Nanobody recognition of an archaeal MJ1316 domain

The surface covered by the nanobody was a set of β-strands bearing valines and isoleucines, bordered by charged loops and a partly helical C-terminal tail. It belonged to the MJ1316 RNA cyclic group end recognition domain-containing protein of a Thermoprotei archaeon. Nothing was tested at the bench: all structures and effects on binding described here were computed predictions.

Target sequence: MTCVFYKYVVFRLRDFFNKVIWDPRERPEDYVVIFLSRGAPDDREIVSLKNLIKVYHRGFEIRTESGVKYIPFHRIIRIVNIREGKIIFSSPRLDKRDDEARKG

Starting nanobody: EVQLVESGGGVVQPGGSLRLSCAASGSIFSGDQLAWYRQAPGKQRELVALILEGIYTNSADSVKGRFTISRVNAKDTVYLQMNSLRPEDTALYYCYMLREIGGVQLEYWGQGTLVTVSS

Residues are numbered sequentially along each chain, without an antibody numbering scheme. In the starting model, the binder's CDR2 lay across target residues V32, I34, I46, V80 and I82. CDR1 reached the target's R78, G85, R97 and A101, CDR3 touched its I87 and S90, and the framework met its R27 and R83. Each mutant was made from the best design so far, called the current lead, and compared with it.

1. S30R, in CDR1, was predicted to boost binding. The serine had made a hydrogen bond to target R97. The arginine gave this up, lay against target D42 and R44, and formed a salt bridge with D42. Its longer reach and the new ion pair probably outweighed the cost of bringing a positive charge close to R44. This mutant became the current lead.

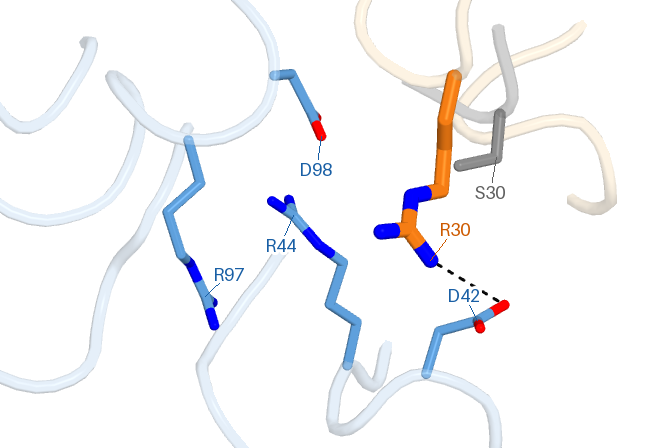
S30R with target residues D42, R44, R97 and D98, with the old side chain in gray, the new one in orange and the target's residues in blue. The close-ups each come from a single predicted structure, whose polar contacts are dashed; the discussion ignores those that don't recur across predictions.

2. G102Y, in CDR3, left predicted binding about the same. Neither the glycine nor the tyrosine held a lasting contact with the target. An aromatic ring can bury a good deal of surface, but this one apparently found nothing to rest on. Glycine was kept.

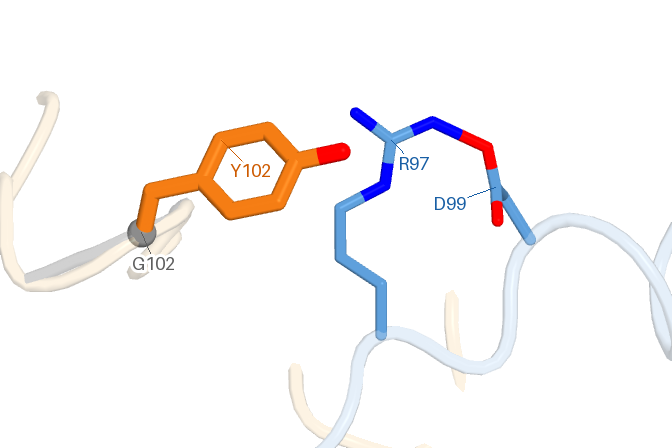
G102Y with target residues R97 and D99.

3. The charge reversal E53R, in CDR2, was predicted to diminish binding greatly. The glutamate had rested on target I34 and I46 while forming a salt bridge with R44. The arginine lost those isoleucine contacts and placed its charge near both R44 and R78 of the target. It did pair with target D95, and elsewhere binder Q33 gained a hydrogen bond to R78 and binder Q105 met I87. These gains evidently could not make up for turning an attraction into a repulsion, and the glutamate stayed.

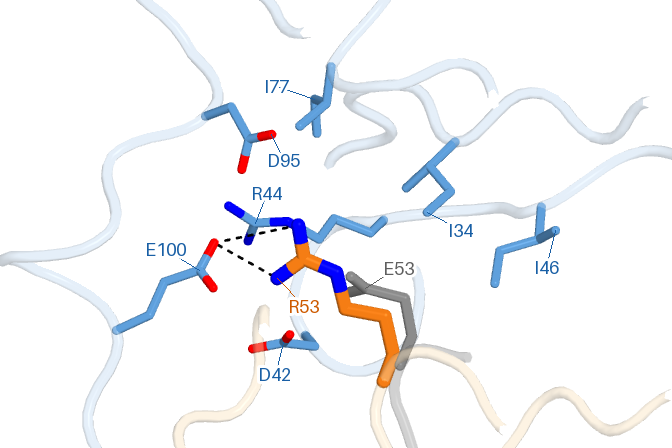
E53R with target residues including I34, R44, I46 and D95.

4. R30K was predicted to make little difference to binding. The lysine still lay against target D42, though without the salt bridge, and it was no longer close to R44. It also touched target G104, and its backbone formed a hydrogen bond with that of R102. Losing a favorable charge pair along with an unfavorable one may have been an even trade, which suggested that either long, basic side chain could serve at this CDR1 position. The current lead retained arginine.

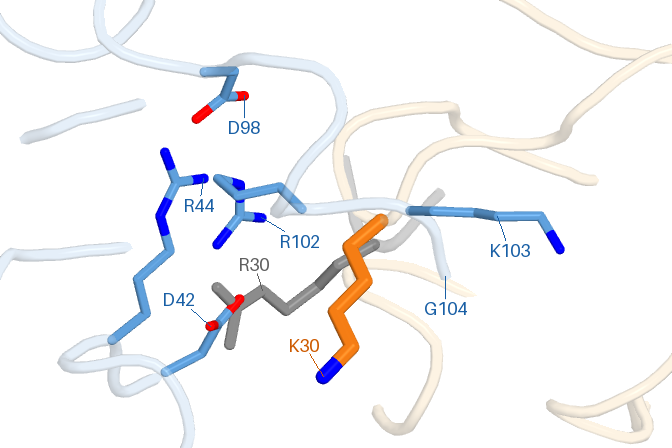
R30K with target residues including D42, R44, R102 and G104.

5. With F29S, also in CDR1, predicted binding was essentially unchanged. The phenylalanine had leaned on R102 in the target's tail, whereas the serine formed a hydrogen bond to R97. Binder R30 gained a contact with target D98, and binder D32 formed a salt bridge with R97, although binder R99 also came near that arginine. Polar contacts seemed able to stand in for the ring against this highly charged segment. The change was not carried forward.

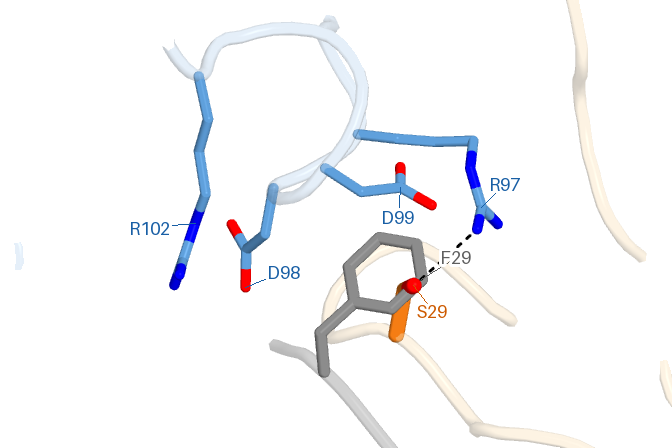
F29S with target residues R97, D98, D99 and R102.

6. A large drop in binding was predicted for L50T, in CDR2. The leucine had packed against target I82. The threonine still touched it, but the nanobody shifted, bringing binder F29 onto target E100, binder L52 onto V32 and binder I55 onto I46. Threonine is shorter and more polar than leucine and probably covered I82 less well. The added contacts came with a poorer arrangement overall, and leucine was retained.

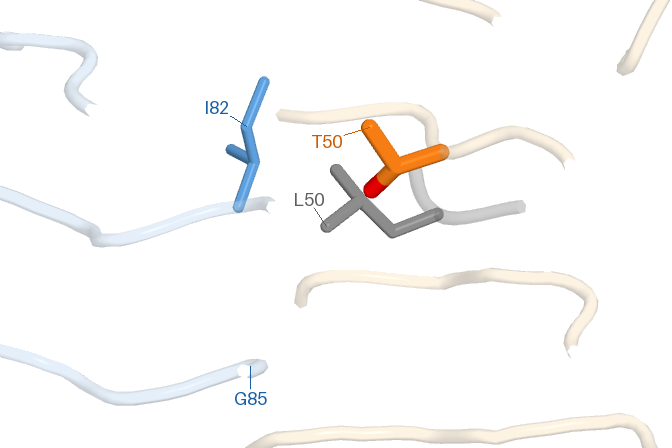
L50T with target residues I82 and G85.

7. Y56I, further along CDR2, was predicted to diminish binding sharply. The tyrosine had spanned target V32 and I46, but the isoleucine reached only I46. A new hydrogen bond from binder N58 to the backbone of target I82 did not compensate. Since isoleucine is thoroughly hydrophobic, the likely shortfall was in reach and shape, a flat ring being able to cover more of the strand surface. The current lead was unchanged.

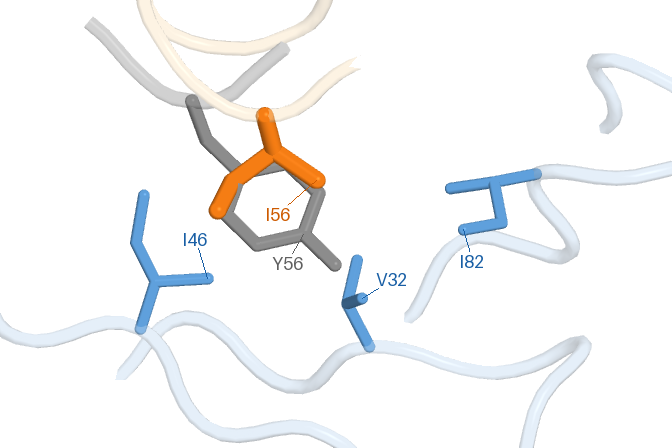
Y56I with target residues V32, I46 and I82.

8. L50D was predicted to diminish binding severely. In place of the leucine's contact with target I82, the model offered no reliable placement of the nanobody, so no new contacts could be read. Burying a carboxylate against an isoleucine would strip it of water without supplying a partner charge. Together with the threonine mutant, this suggested that position 50 needed a nonpolar side chain of adequate size. The change was discarded.

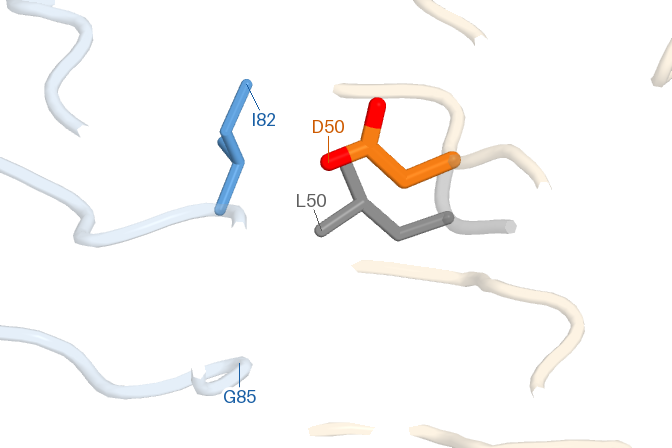
L50D with target residues I82 and G85.

9. L98F, in CDR3, had no appreciable effect on predicted binding. The phenylalanine kept the leucine's contact with target I87 and added one with R78. The nanobody moved as well, so that binder L52 and Y56 gained contacts with target I46 and I82, respectively, while binder E53 left I46 and binder R30 drew away from R44. The site appeared to accept a larger hydrophobic group without rewarding it, and leucine remained.

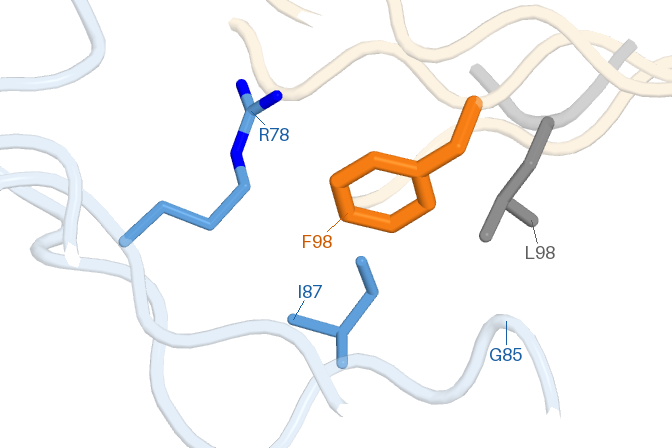
L98F with target residues R78, G85 and I87.

10. For N58K, at the end of CDR2, the prediction was greatly diminished binding. The asparagine had sat against target I82, and with lysine the model could not settle on a trustworthy complex. A long, charged side chain may have been hard to accommodate beside that isoleucine, although there was no dependable structure to show this. Asparagine was kept.

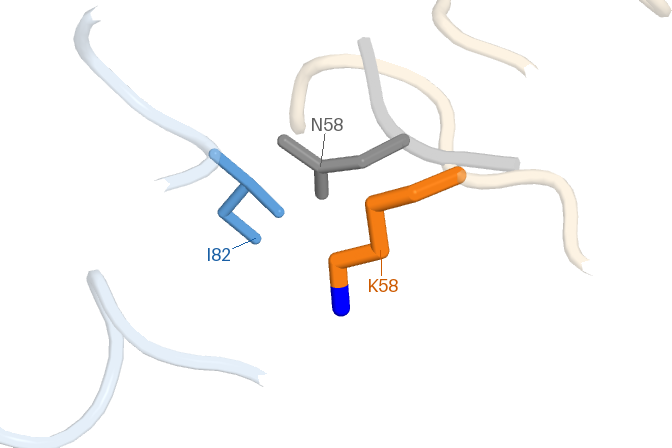
N58K with target residue I82.

11. G31D, in CDR1, was predicted to boost binding. The glycine had offered only a backbone hydrogen bond to target R78. The aspartate formed salt bridges with target R44, R97 and R102, at the price of lying near D95. The nanobody shifted, and binder R30 gained a backbone-to-backbone hydrogen bond with R102 while moving clear of R44. Binder L52 replaced E53 on target I46, and E53 came close to the like-charged D42. A carboxylate set among arginines was the likely source of the gain, and S30R/G31D became the current lead.

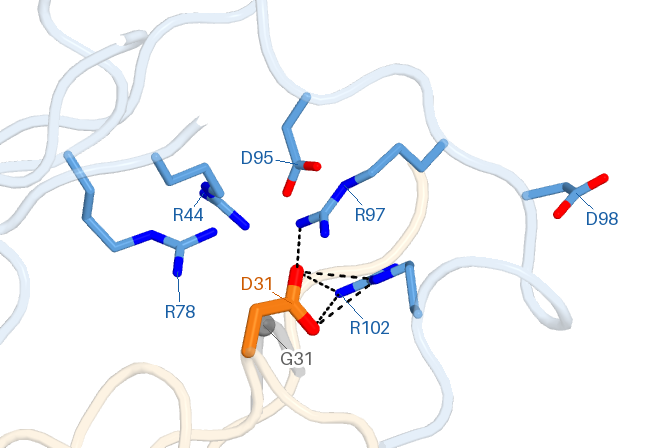
G31D with target residues including R44, R78, D95, R97 and R102.

12. Y56L was predicted to diminish binding by a wide margin. Like the isoleucine tried earlier, the leucine held on to target I46 but lost the tyrosine's contact with V32. The framework also loosened, as binder Y37 lost a hydrogen bond to the backbone of target E84 and binder L47 came off R83. That both aliphatic replacements missed V32 strengthened the inference that the span of the ring mattered. Tyrosine stayed.

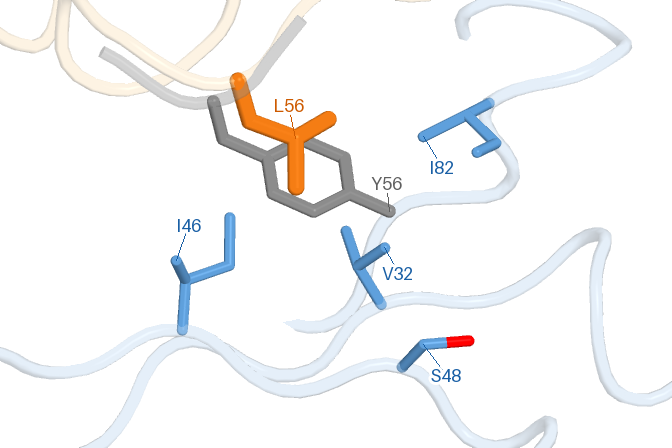
Y56L with target residues V32, I46, S48 and I82.

13. Binding was predicted to diminish steeply with E53V. In the current lead, the glutamate touched target I34 and formed salt bridges with R44 and R78, despite the nearby D42. Valine preserved only the I34 contact. CDR1 was disturbed too, with binder R30 and D31 losing their bonds to target R102, and R30 again lying near R44. Because a neutral side chain fared badly here, as a positive one had, the negative charge itself seemed to be what this position supplied. The mutant was set aside.

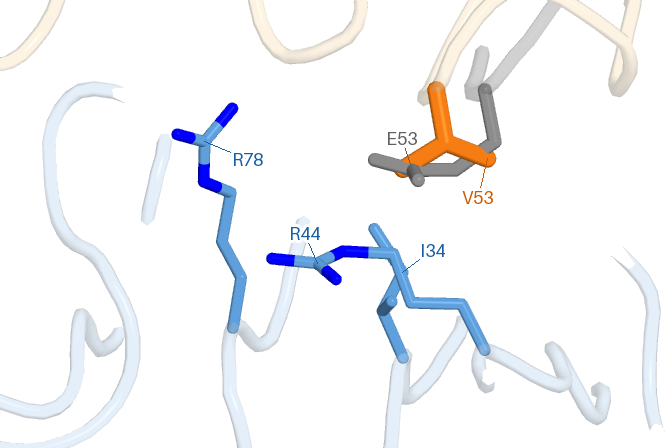
E53V with target residues I34, R44 and R78.

14. N58Y was predicted to diminish binding substantially. The tyrosine lay against target I82 as the asparagine had, but the nanobody was displaced. Binder E53 took over from L52 on target I46, while in the framework D61 lost its salt bridge with target R27 and N73 lost its hydrogen bond to the backbone of G104. Lysine and tyrosine differ in chemistry but are both larger than asparagine, so limited room was a plausible explanation for both results. The current lead stood.

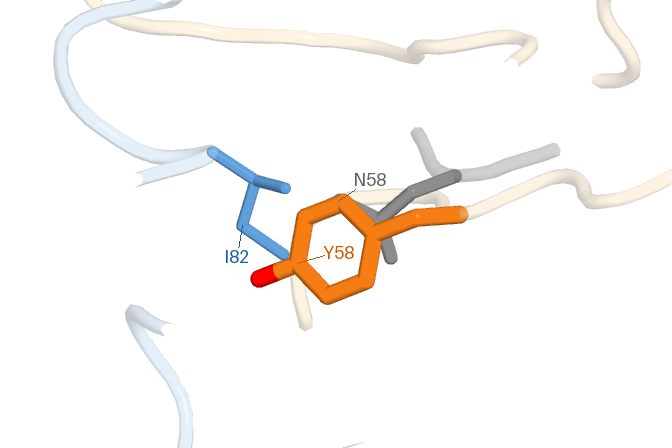
N58Y with target residue I82.

15. I55Y, in CDR2, was predicted to boost binding. The isoleucine had made no persistent contact with the target, whereas the tyrosine reached I46, joining binder L52 and Y56 around it. Binder D31 lost its salt bridge with target R44, and binder E53 lost its pairing with R78 but also moved away from D42. Fuller burial of I46 and relief of that repulsion probably outweighed the lost ion pairs. The change was added to the current lead.

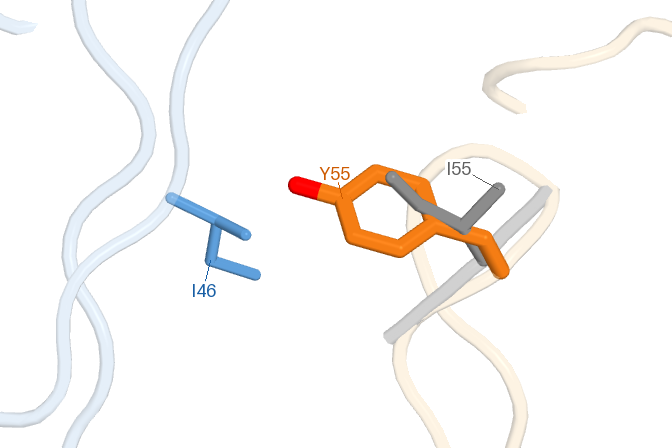
I55Y with target residue I46.

16. L52Y, in CDR2, was predicted to diminish binding heavily. The leucine had nestled against target I46 and V80, and the tyrosine mutant yielded no credible binding arrangement. Position 52 was already in contact at the heart of the hydrophobic patch, so a bigger, rigid side chain may simply not have fitted. Leucine was retained.

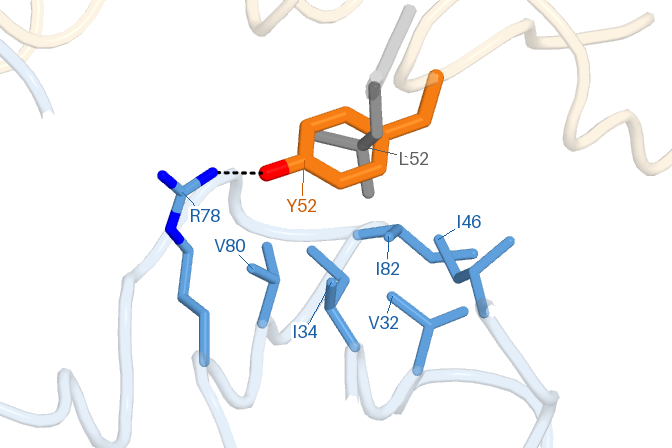
L52Y with target residues V32, I34, I46, R78, V80 and I82.

The best design overall was S30R/G31D/I55Y. It was predicted to bind far better than the starting nanobody, and its interface was modelled with confidence.

Final nanobody: EVQLVESGGGVVQPGGSLRLSCAASGSIFRDDQLAWYRQAPGKQRELVALILEGYYTNSADSVKGRFTISRVNAKDTVYLQMNSLRPEDTALYYCYMLREIGGVQLEYWGQGTLVTVSS

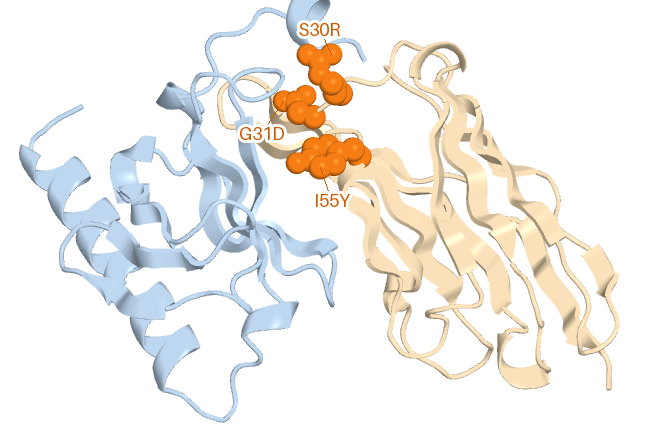
The final complex, with the target in pale blue, the binder in pale orange and the side chains that differ from the start as orange spheres.

Taken together, the predictions favored a closely fitted CDR2 over the target's hydrophobic strands. The preferred binder residues were leucine at 50 against target I82, leucine at 52 against I46 and V80, tyrosine at 55 on I46, tyrosine at 56 spanning V32 and I46, and a compact asparagine at 58 beside I82. Around this patch they favored matched charges: glutamate at binder position 53 facing target R44, aspartate at 31 near R97 and R102, and arginine or lysine at 30 reaching D42. Binder positions 29, 98 and 102 tolerated the replacements tried but gained nothing from them. The changes to avoid, by these predictions, were small polar or charged residues at 50, added bulk at 52 or 58, an aliphatic side chain in place of the ring at 56, and loss of the negative charge at 53.